Target, a GIY-YIG domain-containing protein: MFYVYVLKCRDDSLYTGYTNDIKKRLKMHNDGKASKYTRSRRPVKLIAQWPFKNKSEAMKHEIKFKALPRKEKIKSIERCF

Starting antibody Fv: VH: QVQLQESGPGLVKPSETLSLTCTVSGFSIKKSDWHWVRQAPGKGLEWLGVIFLFGNPFYNTPFTSRLTISVDTSKNQFSLKLSSVTAADTAVYYCARQVANRFDHWGQGTLVTVSS VL: EIVLTQSPDFQSVTPKEKVTITCRASQSVLDQLHWYQQKPDQSPKLLIKHPNALNSGIPSRFSGSGSGTDFTLTINSLEAEDAATYYCQQSLESPFTFGQGTKLEIK

The site spans target strand residues L46 to P51 and neighboring helices. Heavy-chain CDR-H2 lies against target W50, P51 and a patch formed by H61, K64, F65 and L68, while CDR-H3 reaches target A48 and I77 to R79. The light-chain loops meet target Y3, K23, L46, Q49 and P51. Residues are numbered sequentially along each chain. Nothing here is measured: all structures and effects on binding are computational predictions. Each mutant is made from, and compared with, the baseline, meaning the best design so far.

Light-chain Q32→Y, in CDR-L1, is level with the starting design by the score. Glutamine rests on target L46 and hydrogen-bonds to its backbone. Tyrosine does both and also reaches target L26 and K45, while light-chain D31 gains a salt bridge to that lysine. The wider contact brings no clear predicted benefit, and the mutation is not kept.

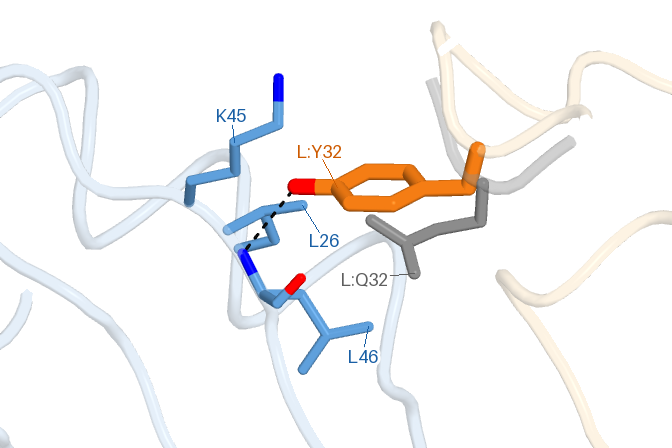
Light-chain Q32→Y beside target L26, K45 and L46, with the old side chain gray, the new one orange and target residues blue. These views use one predicted model apiece and draw its polar contacts as dashes; the text counts only contacts that most of the models share.

Heavy-chain F52→Q, in CDR-H2, is predicted to stabilize the complex. Phenylalanine lies against target W50 and P51. Glutamine stays against W50, touches the target's own F52 and hydrogen-bonds to the backbone of target P51. Next door, heavy-chain L53 moves from target W50 to F65 and S76, while light-chain L92 loses a backbone hydrogen bond to target Q49. The gain plausibly comes from an amide pairing with strand backbone, which a phenyl ring cannot do. This mutant becomes the baseline.

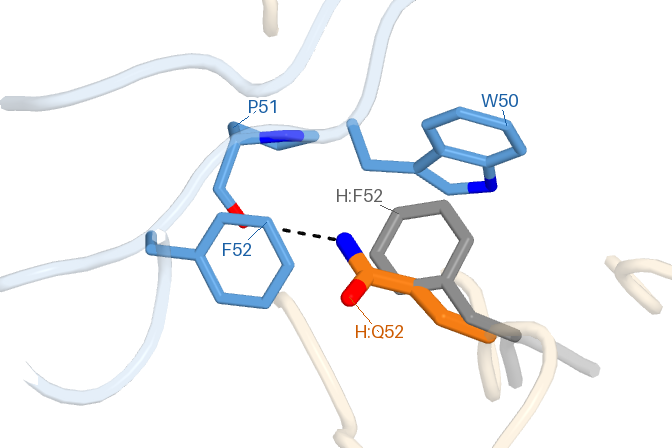
Heavy-chain F52→Q with target W50, P51 and F52.

Light-chain L92→Y, in CDR-L3, is far inferior by the score. Tyrosine preserves leucine's contact with target K23 and adds a hydrogen bond to its backbone, but light-chain S28 loses its backbone hydrogen bond to the same lysine. The larger ring may crowd the loops around it, although this exchange alone hardly explains so large a drop. Leucine stays.

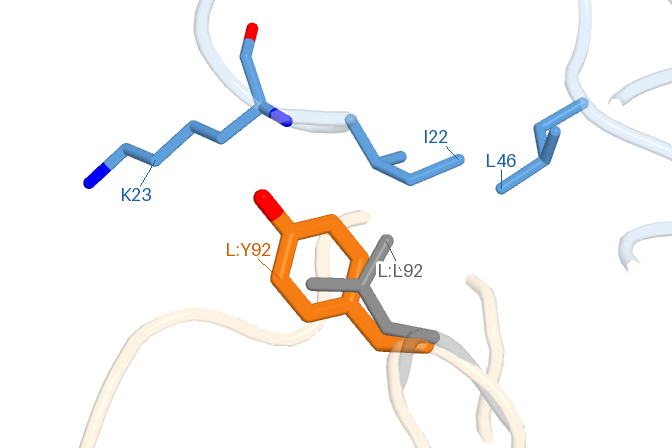
Light-chain L92→Y with target I22, K23 and L46.

Heavy-chain K31→L, in CDR-H1, leaves predicted stability about the same. Lysine forms a salt bridge with target E72 but also sits near the positive charge of target K75. Leucine gives up both interactions and rests against K75, so lost attraction and relieved repulsion may roughly cancel. The baseline is unchanged.

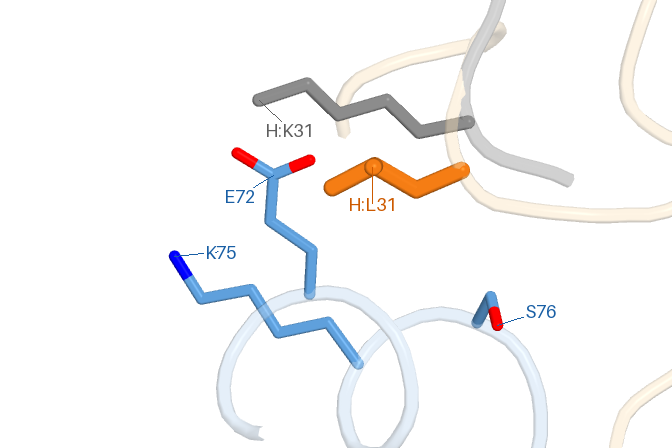
Heavy-chain K31→L with target E72, K75 and S76.

Heavy-chain F54→W, in CDR-H2, is predicted to destabilize the complex and is dropped. Both rings contact target H61, K64, F65 and L68, so the list of partners does not explain the loss. The bulkier indole may simply fit this patch less comfortably than a phenyl ring.

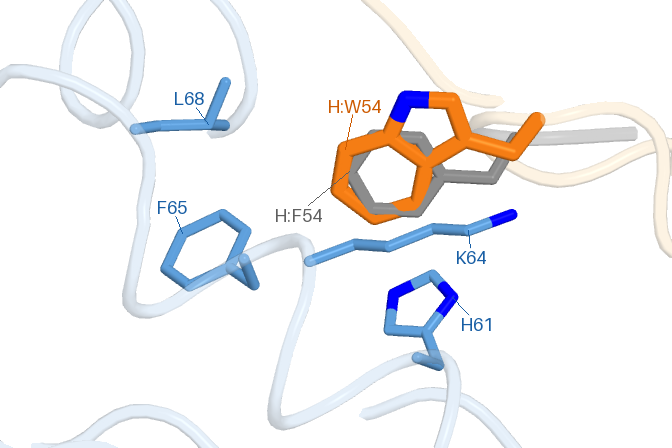
Heavy-chain F54→W with target H61, K64, F65 and L68.

Light-chain Q32→Y, now tried alongside heavy-chain Q52, again ties with the baseline by the score. Tyrosine retains the packing and backbone hydrogen bond at target L46 and adds target L26. Elsewhere, heavy-chain N101 loses a hydrogen bond to the backbone of target Q49, which may offset the added packing. Glutamine remains.

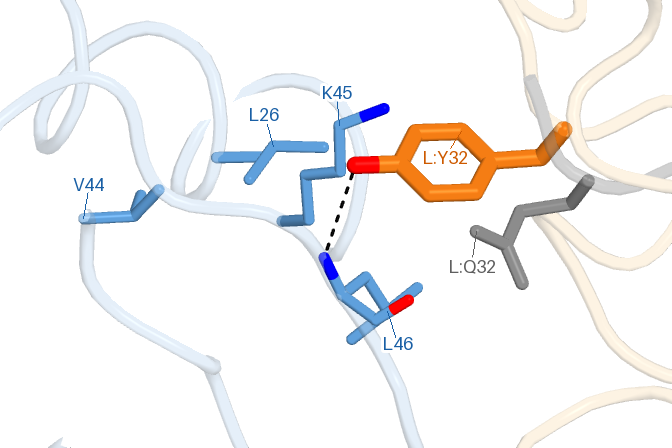
Light-chain Q32→Y with target L26, V44, K45 and L46.

With heavy-chain F54→Q, the complex is predicted to be strongly destabilized. Where phenylalanine covers target H61, K64, F65 and L68, glutamine only grazes H61 and K64. Its neighbors suffer too: heavy-chain Q52 leaves target W50, and heavy-chain L53 leaves target F65 and S76. The ring appears to help seat the whole loop, and the mutant is discarded.

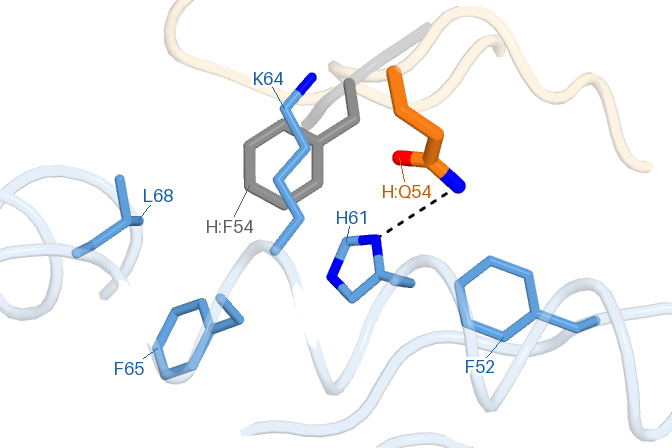
Heavy-chain F54→Q with target F52, H61, K64, F65 and L68.

Heavy-chain F54→T is far inferior to the baseline by the score. Threonine sits against target H61 and K64 but falls short of F65 and L68, and heavy-chain Q52 and L53 lose target W50 and F65, respectively. Taken with tryptophan and glutamine, this suggests a patch that needs a hydrophobic group of about phenylalanine's size and shape. Phenylalanine is retained.

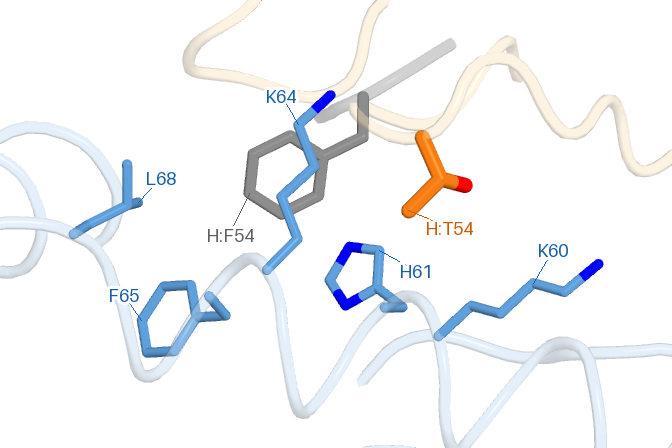
Heavy-chain F54→T with target K60, H61, K64, F65 and L68.

Light-chain D31→G, in CDR-L1, makes little difference to the score. Aspartate's salt bridge to target K45 disappears, glycine finds no lasting contact, and light-chain S28 loses its backbone hydrogen bond to target K23. The salt bridge seems to contribute little, as is common when water competes for the charges. The mutation is not adopted.

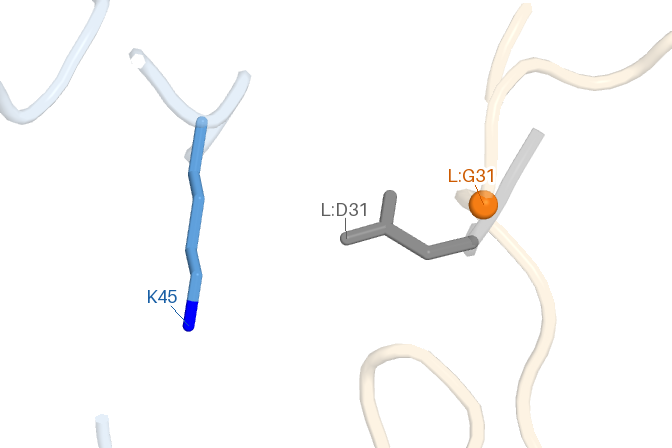
Light-chain D31→G with target K45.

Light-chain Q32→F is predicted neither to stabilize nor to destabilize the complex. Phenylalanine still leans on target L46 but cannot make glutamine's hydrogen bond to its backbone, and heavy-chain N101 loses contact with target A48 and Q49. The bond to L46 thus looks dispensable, at least with a ring in its place. The baseline stands.

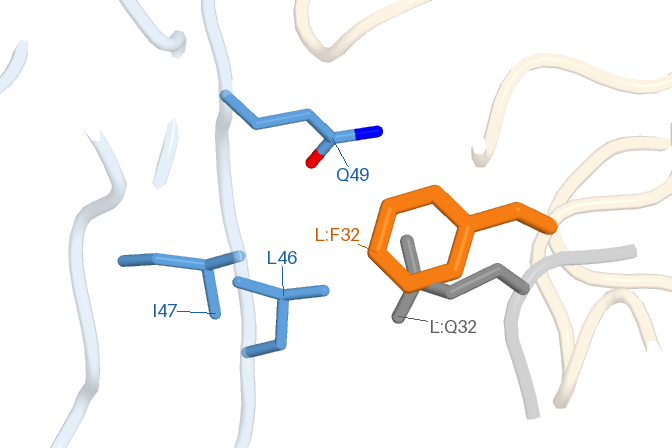
Light-chain Q32→F with target L46, I47 and Q49.

For heavy-chain S32→T, in CDR-H1, the score is essentially unchanged. Serine only brushes target S76, whereas threonine settles against it and hydrogen-bonds to its backbone. A new hydrogen bond may do little more than repay the cost of displacing water, and this one is not carried forward.

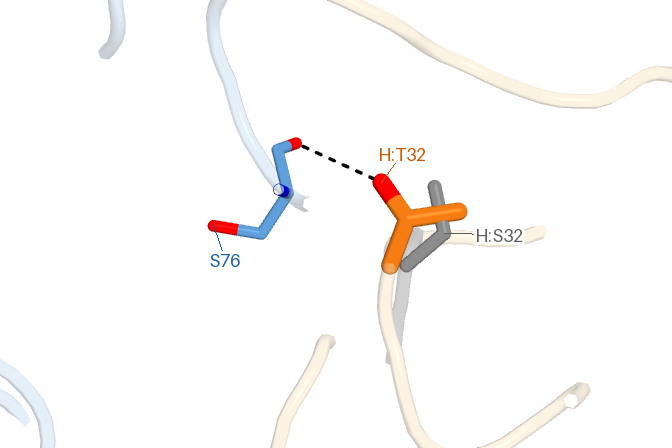
Heavy-chain S32→T with target S76.

Heavy-chain Q52→W is inferior by the score. Tryptophan lies on target W50 and P51, as the original phenylalanine does, giving up glutamine's hydrogen bond to the P51 backbone and its contact with target F52. Light-chain S94 also loses a backbone hydrogen bond to target Y3. Both aromatics trail glutamine, supporting the inference that this spot rewards a polar partner for the backbone. Glutamine stays.

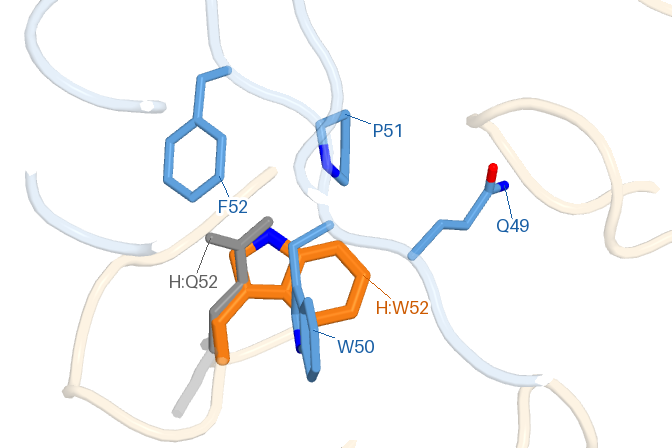
Heavy-chain Q52→W with target Q49, W50, P51 and F52.

Heavy-chain L53→I, in CDR-H2, has no clear effect on predicted stability. Leucine touches target F65 and S76, while isoleucine, branched closer to the backbone, keeps only S76. The F65 contact may be expendable here because heavy-chain F54 still covers that residue. The baseline keeps leucine.

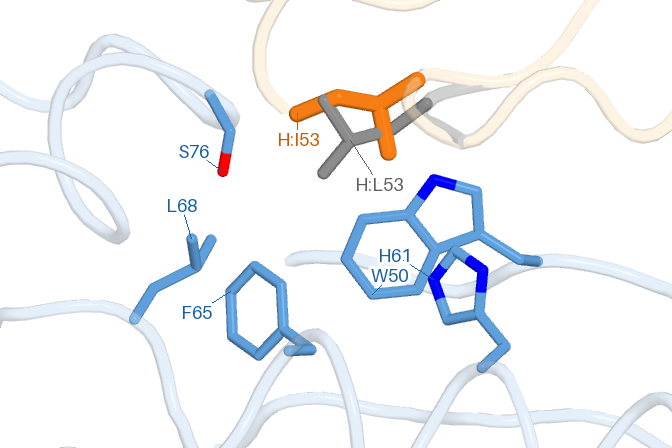
Heavy-chain L53→I with target W50, H61, F65, L68 and S76.

Heavy-chain N101→L, in CDR-H3, is superior by the score. Asparagine touches target A48 and hydrogen-bonds to the backbone of Q49. Leucine trades that bond for packing along target L46, I47, A48 and Q49, a mostly nonpolar stretch that probably suits an aliphatic side chain better. Changes elsewhere may contribute: heavy-chain F27 now meets target K75 and heavy-chain R97 bonds to that residue's backbone, although heavy-chain Q52 loses target F52. The mutation joins heavy-chain F52→Q in the baseline.

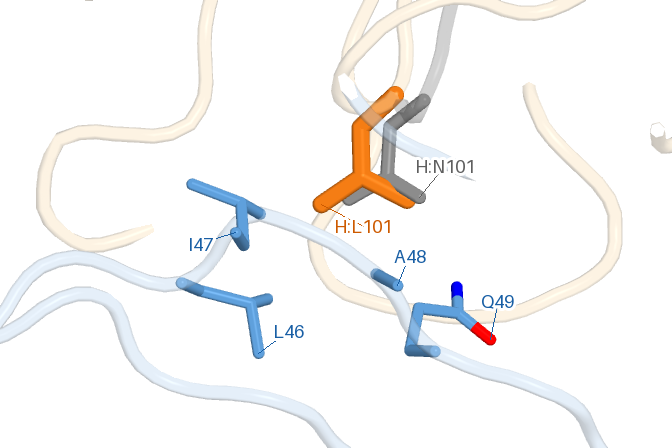
Heavy-chain N101→L with target L46, I47, A48 and Q49.

Heavy-chain A100→I, in CDR-H3, scores on a par with the new baseline. The backbone-to-backbone hydrogen bond with target I77 survives, and isoleucine adds packing against target I47, I77 and E78. Heavy-chain R97, however, loses its bond to the backbone of target K75, perhaps cancelling any gain. Alanine is kept.

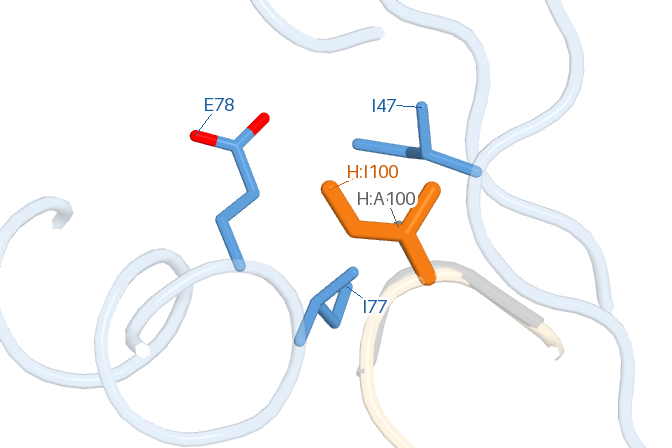
Heavy-chain A100→I with target I47, I77 and E78.

Light-chain Q32→Y, on the baseline carrying heavy-chain Q52 and L101, is neutral by the score. Here glutamine only packs against target L46. Tyrosine restores the hydrogen bond to its backbone and adds target L26 and K45, while heavy-chain L101 loses target Q49. Once again a richer set of contacts brings no predicted advantage, and the mutant is set aside.

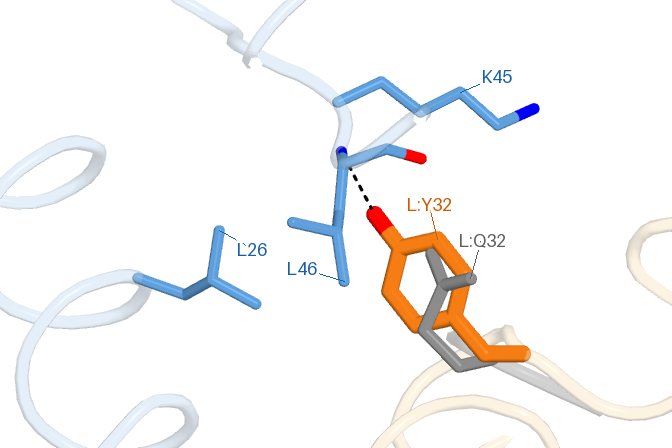
Light-chain Q32→Y with target L26, K45 and L46.

Light-chain E93→L, in CDR-L3, leaves the complex about as stable in the prediction. Glutamate skims target Y3, I22, K23 and Q49, whereas leucine makes firmer contact with Y3 alone, and heavy-chain L101 slips off target Q49. This side chain appears to matter little, and the baseline holds.

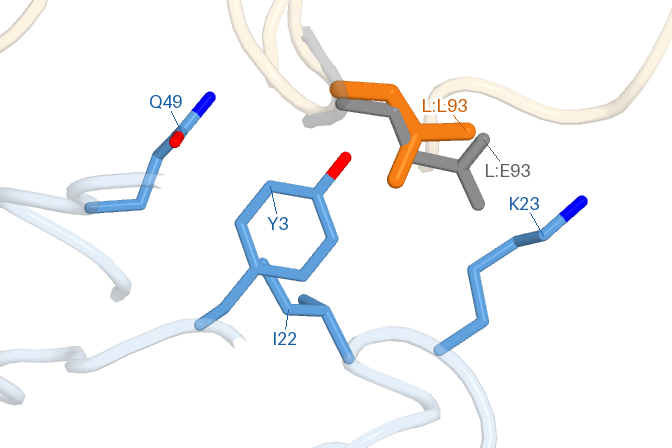
Light-chain E93→L with target Y3, I22, K23 and Q49.

The best design overall carries heavy-chain F52→Q/N101→L with the light chain unchanged. It is far superior to the start by the score, and its interface is predicted with confidence.

Final design: VH: QVQLQESGPGLVKPSETLSLTCTVSGFSIKKSDWHWVRQAPGKGLEWLGVIQLFGNPFYNTPFTSRLTISVDTSKNQFSLKLSSVTAADTAVYYCARQVALRFDHWGQGTLVTVSS VL: EIVLTQSPDFQSVTPKEKVTITCRASQSVLDQLHWYQQKPDQSPKLLIKHPNALNSGIPSRFSGSGSGTDFTLTINSLEAEDAATYYCQQSLESPFTFGQGTKLEIK

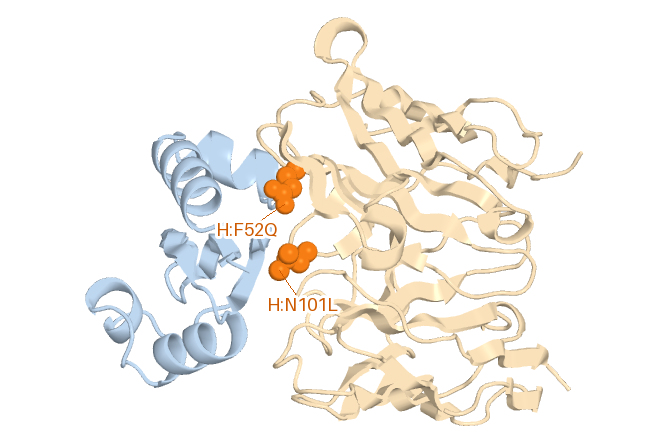
The whole final complex, with the target pale blue, the binder pale orange and the side chains of heavy-chain F52→Q/N101→L as orange spheres.

Against this target, the predictions favor a binder that matches each part of the site with its own chemistry. Heavy-chain position 54 does best with phenylalanine against target H61, K64 and F65. Heavy-chain position 52 favors glutamine, which can lie on target W50 while bonding to the backbone of P51. Heavy-chain position 101 favors nonpolar leucine over asparagine along target L46 to Q49, and light-chain position 92 favors leucine over tyrosine beside target I22 and K23.

Around these, the modelled interface keeps hydrogen bonds from heavy-chain D33 to target W50, from CDR-H3 to the backbone of target K75 and I77, and from the light-chain loops to target Y3, K23 and Q49. The predictions argue against smaller polar residues or tryptophan at heavy-chain 54, aromatics at heavy-chain 52 and tyrosine at light-chain 92. They are largely indifferent to removing either the salt bridge to target E72 or the one to K45, and to extra packing at light-chain 32 or heavy-chain 32 and 100, so added contact alone is a poor guide to predicted affinity.